# Shaping a minibinder against a barstar domain

The target is a barstar (barnase inhibitor) domain-containing protein from Bacillota, possibly just one domain of it: MEERQIVLDFTGCKYITEVHWRIRDTFHFPGFYGENLDALWDMGCDYIGSWKPETTTAIIIRGVYQLPKDIREYFLDKIMGVFYDIENFYKDFKIKVRFKIKD

The starting binder has 75 residues: SREVMRELGRFMLPRFPERLRQTGDPREAARQLQFEFFRQVAGGLSPAEIERIVADYLEHAAANRALIRLLERLA

Modelled complex:
């Protein structure tokens, strides 16, 4: 089956708003994206996965361990938690989405 | 909430094909099923409050739009 690979790269981010902007731009969220965890889940469920059941989407996350400490900890705890919830949303429809940190 | 949206999806999944056939419209099928779901699980809300919640989900929630598209493709 076909696999989509998407690179989500946080290299150079200094502020949490820049992390949200990289996510928005990588997945093409609309400009009204609210830059919070609920907005991330809501938009991610629409924009991240393929609507084709036979397609796997692999998101390769880079630059996490170069983030400032407070932002890195928030990302690993909270944002990754939302990404896992997005994986589970698609799983109910047998659509594969996987997030992998490759730092 | 994310848990509510997943429960809603599980409620709608087995019911959507027949409702889509009855209504001829995925948005209307979704509206009816979402009303029925909240009727069963939201004991403190009036029918009018439920209608407002469902209308808001249909208009503004991207996850709800994704849910409806996925259900339509599987039906």
């Amino acid at each position: 089956m076909e696999e989509r690979q998407i690179v989500l790269d946080f290299t150079g981010c200094k502020y949490i708003t820049e992390v949200h902007w990289r996510i928005r731009d990588t997945f093409h969220f609309p400009g009204f994206y609210g830059e919070n965890l609920d907005a991330l889940w809501d938009m991610g469920c629409d924009y991240i996965g393929s609507w084709k059941p036979e397609t796997t989407t692999a998101i390769i996350i880079r630059g996490v361990y170069q983030l400032p400490k407070d932002i890195r900890e928030y990302f690993l705890d909270k944002i990754m938690g939302v990404f896992y919830d997005i994986e589970n949303f698609y799983k109910d429809f047998k659509i594969k989405v996987r997030f992998k940190i490759k730092d | 909430s994310r848990e509510v949206m997943r429960e809603l999806g599980r409620f709608m999944l087995p019911r959507f094909p027949e409702r889509l056939r009855q209504t001829g419209d995925p948005r209307e099928a979704a509206r009816q099923l979402q009303f029925e779901f909240f009727r069963q699980v939201a004991g403190g809300l009036s029918p009018a409050e439920i209608e407002r919640i469902v209308a808001d989900y249909l208009e503004h929630a991207a996850a709800n739009r994704a849910l409806i598209r996925l259900l339509e493709r599987l039906a």

The target's mostly helical site combines aspartates (D42, D46, D85, D92) with aromatic residues (W41, W51, F89, F93). The binder meets it with helices 1 and 4. All structures and outcomes here are computed, and none has been confirmed by experiment. Each mutant alters the binder, starting from the best design so far.

## 1. L70→I

Binder L70, in helix 4, rests against target F89, F93 and I95. Would L70→I change binding?

Prediction: Yes, binding is much stronger, and this becomes the best design so far. Isoleucine trades target F89 for W51 and Y90, so its earlier branching probably suits this hydrophobic pocket.

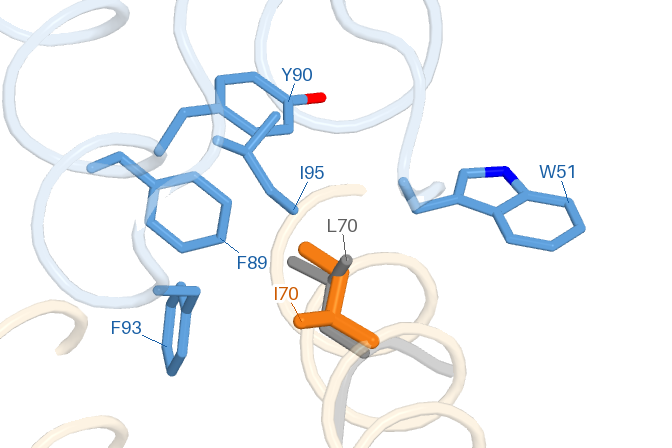
L70→I beside target W51, F89, Y90, F93 and I95, with the old side chain gray, the new orange and the target's residues blue. Here and below, any dashes link polar atoms that lie close in one sampled model; the description keeps to bonds found in a majority of the models.

## 2. R2→V, R69→K, L71→F

Binder R2 forms salt bridges with target D38 and D85, R69 pairs with target D46, and L71 touches target F93. Do these mutations give the target a stronger partner?

Prediction: No, a much weaker one. No reliable binding pose emerges. Losing R2's charge may matter, but the effects cannot be separated.

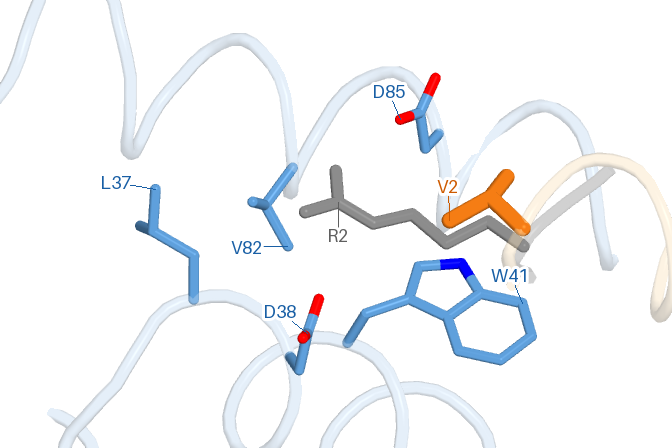
R2→V overlaid on the earlier pose, near target D38, W41 and D85.

## 3. A62→S

Binder A62 begins helix 4, against target D42, M43 and D46. Is A62→S better, worse or the same for binding?

Prediction: About the same, so alanine stays. Serine keeps those neighbors and the backbone hydrogen bond to target D42, probably because it is also small.

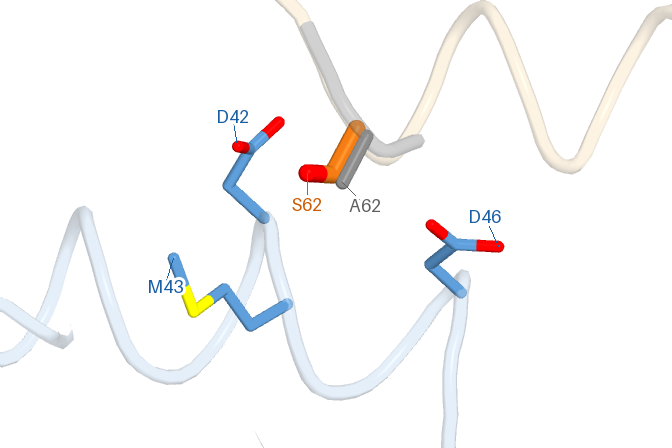
A62→S beside target D42, M43 and D46.

## 4. I70→W

Binder I70 nestles among target W51, Y90, F93 and I95. Does I70→W count as a gain in binding?

Prediction: No, a large loss. Tryptophan reaches target P53 but leaves Y90, and binder R65 loses its salt bridge to target D46. The bulky ring may shift the helix.

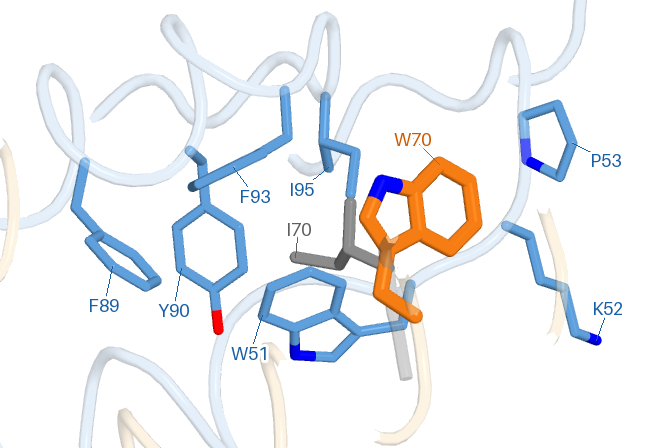
I70→W among target W51, P53, Y90, F93 and I95.

## 5. R2→L, R69→V, L71→F

Both binder arginines pair with target aspartates, while L71 meets target F93. Would these hydrophobic replacements alter binding?

Prediction: Yes, it is much weaker. The binder's placement becomes uncertain, plausibly because neither leucine nor valine forms salt bridges, though L71→F could contribute.

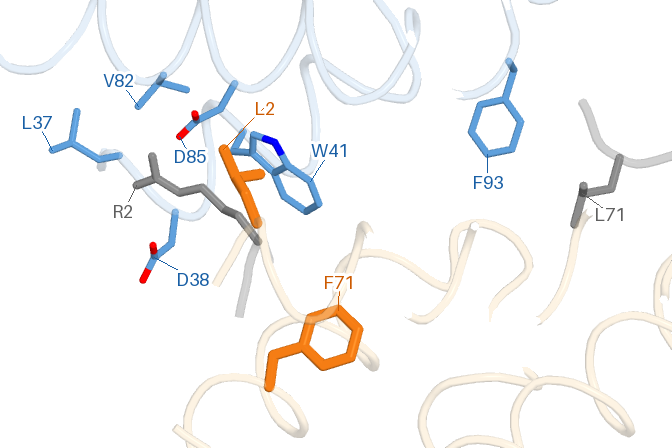
R2→L and L71→F overlaid on the earlier pose, near target D38, W41, D85 and F93.

## 6. L71→Q

Binder L71 leans from helix 4 onto target F93. Does L71→Q make a stronger partner?

Prediction: No, a far weaker one, with no dependable pose. A polar amide probably substitutes poorly for leucine against an aromatic ring.

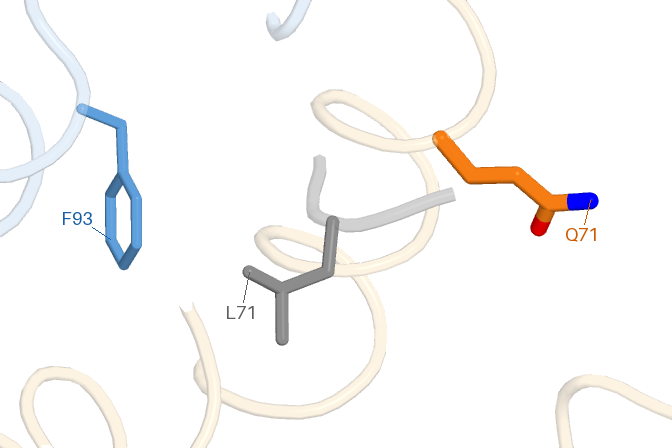
L71→Q overlaid on the earlier pose, beside target F93.

## 7. V41→R, A61→S, I70→L

Binder V41, in helix 2, has no consistent target contact, loop residue A61 grazes target D42, and I70 occupies the pocket. Is this mutant better, worse or the same?

Prediction: Much worse. Binder S61 gains a hydrogen bond to target D42, but leucine misses target W51 and Y90. Reversing the first mutation is the likeliest cause.

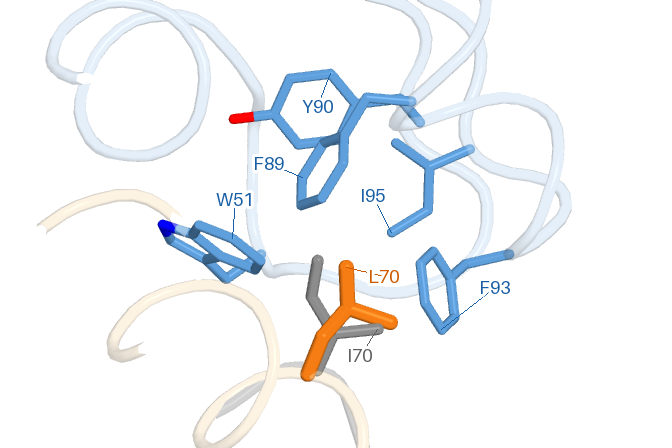
I70→L among target W51, F89, Y90, F93 and I95.

## 8. A61→L, A62→R, L67→V

Binder A61 and A62 sit by target D42, and L67 touches target F93. Is this combination a gain for binding?

Prediction: No, a heavy loss, and the complex cannot be modelled reliably. Larger residues may crowd the start of helix 4, or valine may fall short of target F93.

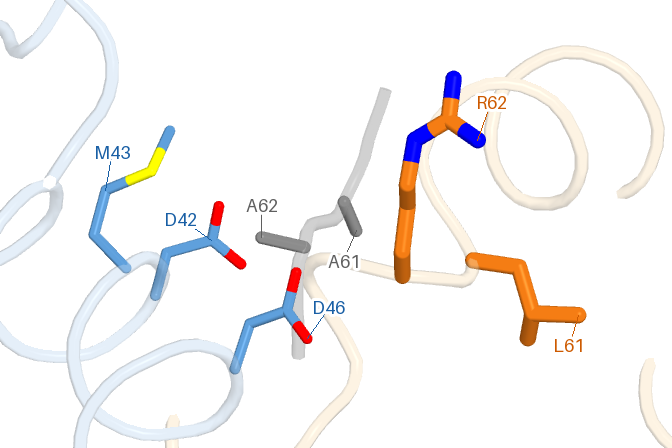
A61→L and A62→R overlaid on the earlier pose, near target D42, M43 and D46.

## 9. A66→V

Binder A66, in helix 4, lies against target D46. Would A66→V bind any differently?

Prediction: Yes, far more weakly. There is no trustworthy pose to inspect, but the gap may be too narrow for a branched side chain.

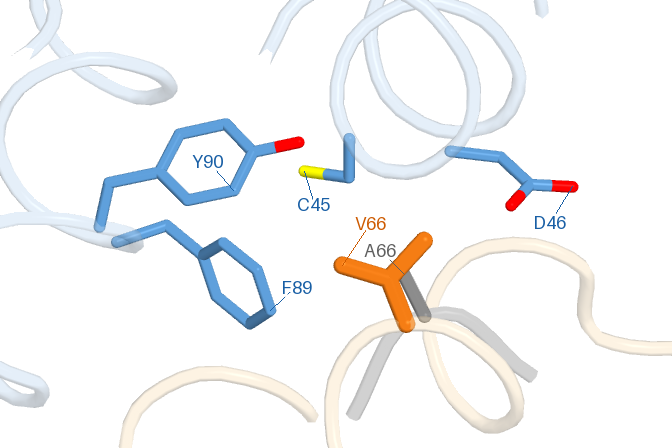
A66→V near target C45, D46, F89 and Y90.

## 10. R2→T, M5→S, L13→Q

Along helix 1, binder R2 pairs with target aspartates, M5 touches target W41, and L13 meets target F93. Do these polar replacements make a stronger partner?

Prediction: No, a much weaker one. The docking is unresolved, perhaps because the helix gives up charge and hydrophobic surface together.

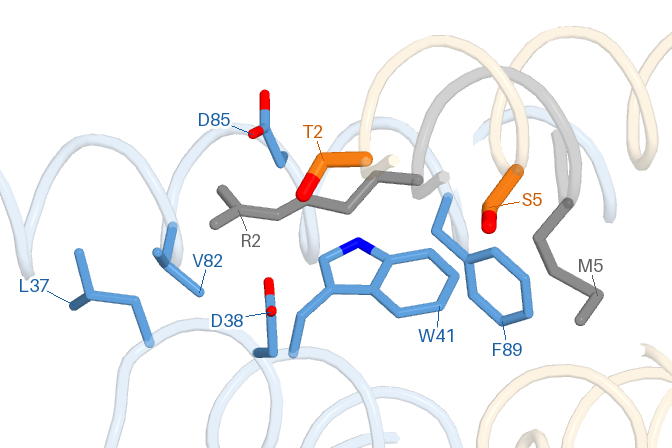
R2→T and M5→S near target D38, W41, D85 and F89.

## 11. M5→F

Binder M5 rests on target W41. Is M5→F better, worse or the same for binding?

Prediction: Better, and it is carried forward. Phenylalanine touches both target W41 and F89, and binder L67 and I70 now reach that same F89. The ring seems to complete a hydrophobic cluster spanning both helices.

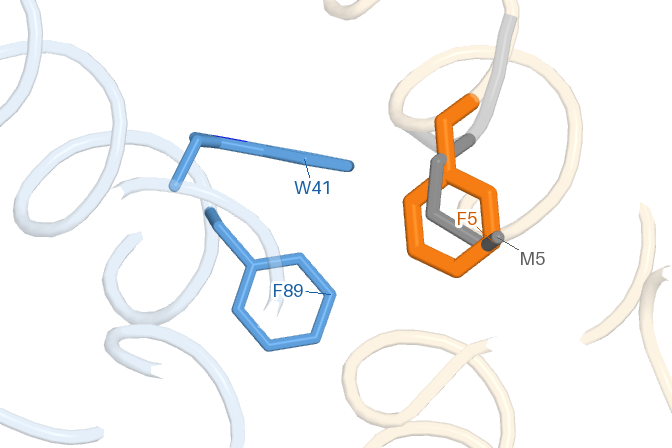
M5→F beside target W41 and F89.

## 12. Y57→M, A61→S, A62→S

Binder Y57, in helix 3, makes no lasting target contact, while A61 and A62 adjoin target D42. Should this mutant count as a gain?

Prediction: Yes, it gains binding, and all three mutations are kept. Binder S61 adds a hydrogen bond to target D42, S62 preserves alanine's contacts, and M57 stays off the interface. The new bond is a plausible cause, but no mutant isolates it.

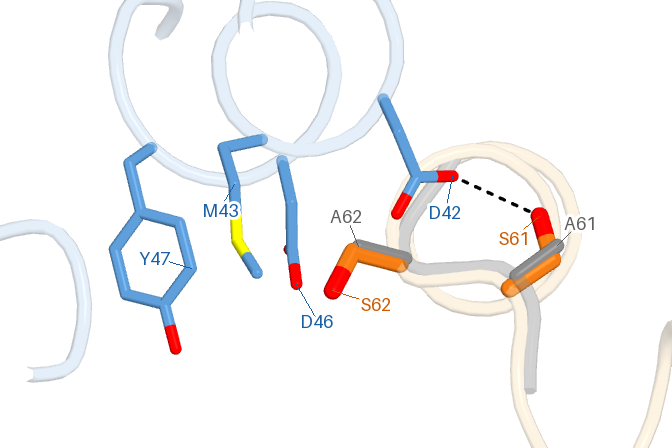
A61→S and A62→S near target D42, M43, D46 and Y47.

## 13. R6→F, S62→A, I70→L

Binder R6 pairs with target D92, S62 adjoins target D42, and I70 fills the pocket. Does this trio give the target a stronger partner?

Prediction: No, a far weaker one. Phenylalanine touches target W41, D85 and F89 but forfeits the salt bridge, while leucine loses target W51 and I95. Either could hurt; alanine retains serine's contacts.

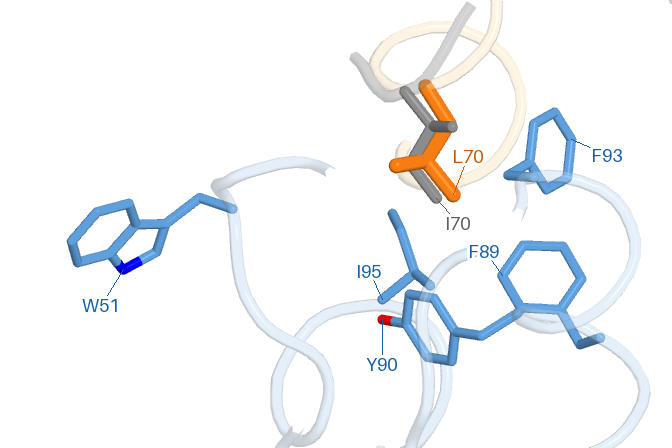
I70→L beside target W51, F89, Y90, F93 and I95.

## 14. G9→M

Binder G9, in helix 1, only brushes target F93. Would G9→M make a difference to binding?

Prediction: Yes, it is much weaker, with no clear docking arrangement. Glycine may leave room that the target's ring needs.

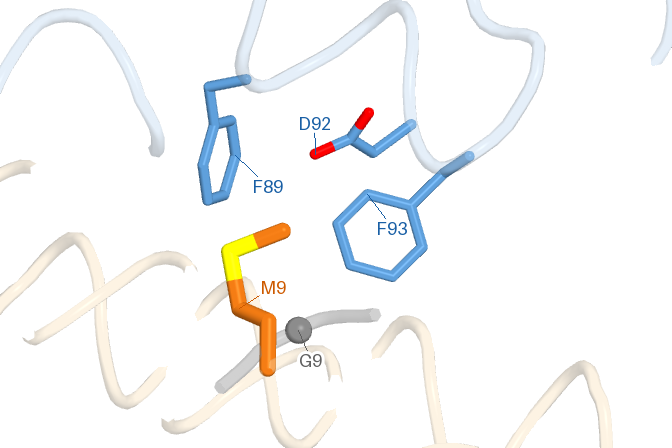
G9→M near target F89, D92 and F93.

## 15. R6→E

Binder R6 lies along target N88 and F89 and pairs with D92. Is R6→E better, worse or the same?

Prediction: Much worse. Glutamate loses the salt bridge and only skims the surface, probably repelled by target D85 and D92.

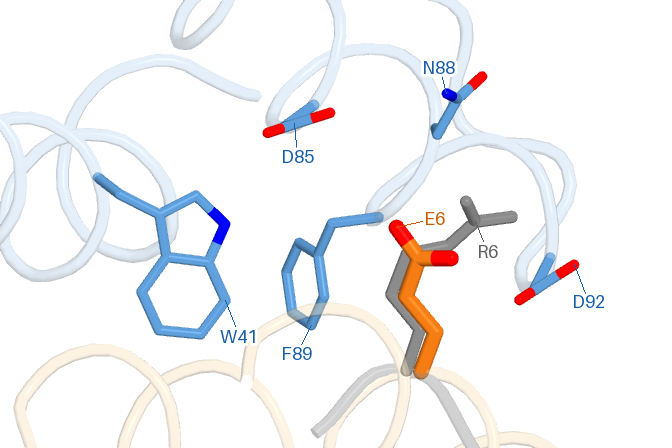
R6→E near target W41, D85, N88, F89 and D92.

## 16. R10→A

Binder R10, a helical turn beyond R6, also pairs with target D92. Is R10→A a gain for binding?

Prediction: No, a large loss. Alanine makes no stable contact, and binder R6 slips off target F89. One arginine apparently cannot do the work of both.

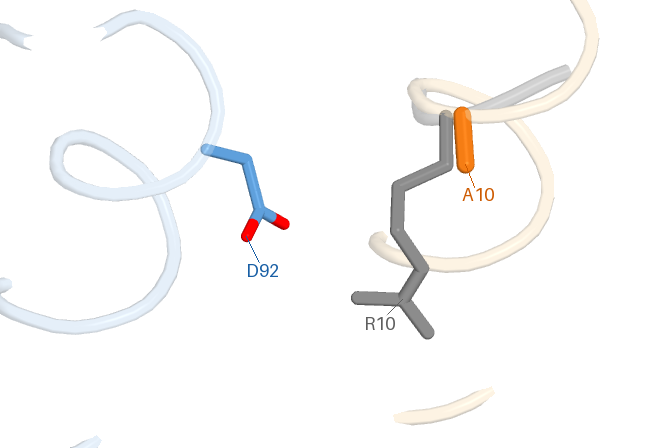
R10→A beside target D92.

## 17. A66→V

Binder A66 still touches target D46 in the design carrying F5, M57, S61 and S62. Would A66→V change binding here?

Prediction: Yes, it is again far weaker. Valine adds contacts with target C45 and F89, but binder A63 loses its backbone-to-backbone hydrogen bond with target D42. The extra bulk likely wedges the helix away.

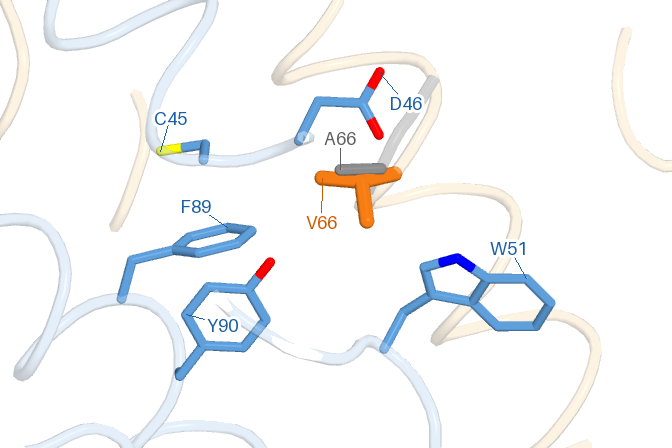
A66→V among target C45, D46, W51, F89 and Y90.

## 18. R27→E, S62→A, I70→L

Binder R27, in helix 2, has no regular target contact, S62 meets target D42, M43 and D46, and I70 sits in the pocket. Does this mutant make a stronger partner?

Prediction: No, a much weaker one. Alanine loses target M43, and leucine loses target Y90 and I95. Poorer pocket filling is the likely reason, though the other mutations may contribute.

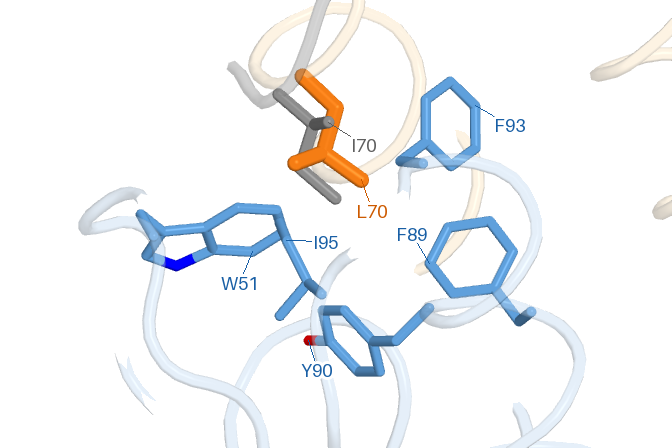
I70→L near target W51, F89, Y90, F93 and I95.

## What this target wants

The best design overall is mutant 12, carrying M5→F, Y57→M, A61→S, A62→S and L70→I. Its interface is confidently modelled, and it is predicted to bind far better than the start.

Its sequence is: SREVFRELGRFMLPRFPERLRQTGDPREAARQLQFEFFRQVAGGLSPAEIERIVADMLEHSSANRALIRILERLA

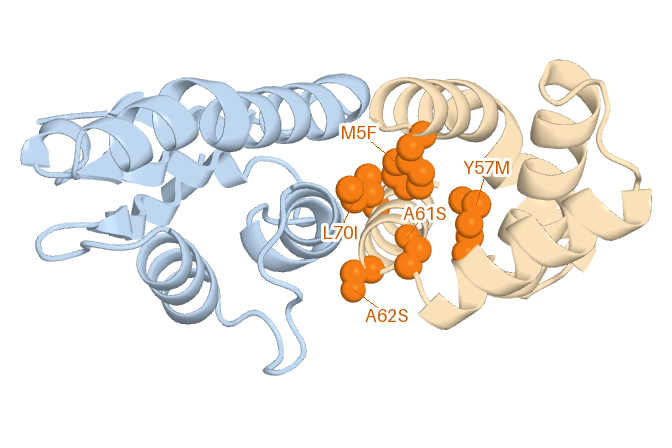
The final complex, with the target pale blue, the binder pale orange and the mutated side chains as orange spheres.

The predictions favor a closely fitted hydrophobic center: binder I70 in the pocket lined by target W51, Y90 and I95, binder F5 against target W41 and F89, and leucines at 13, 67 and 71 around target F93.

At the edges, they favor arginines facing target aspartates, most clearly at binder positions 6 and 10, and less certainly at 2 and 69, which changed only in combinations. Small residues suit positions 61 to 63, where a serine side chain and the backbone hydrogen-bond to target D42.

They disfavor leucine or tryptophan at binder position 70, glutamine at 71, loss of positive charge near target D92, and added bulk at binder G9 or A66.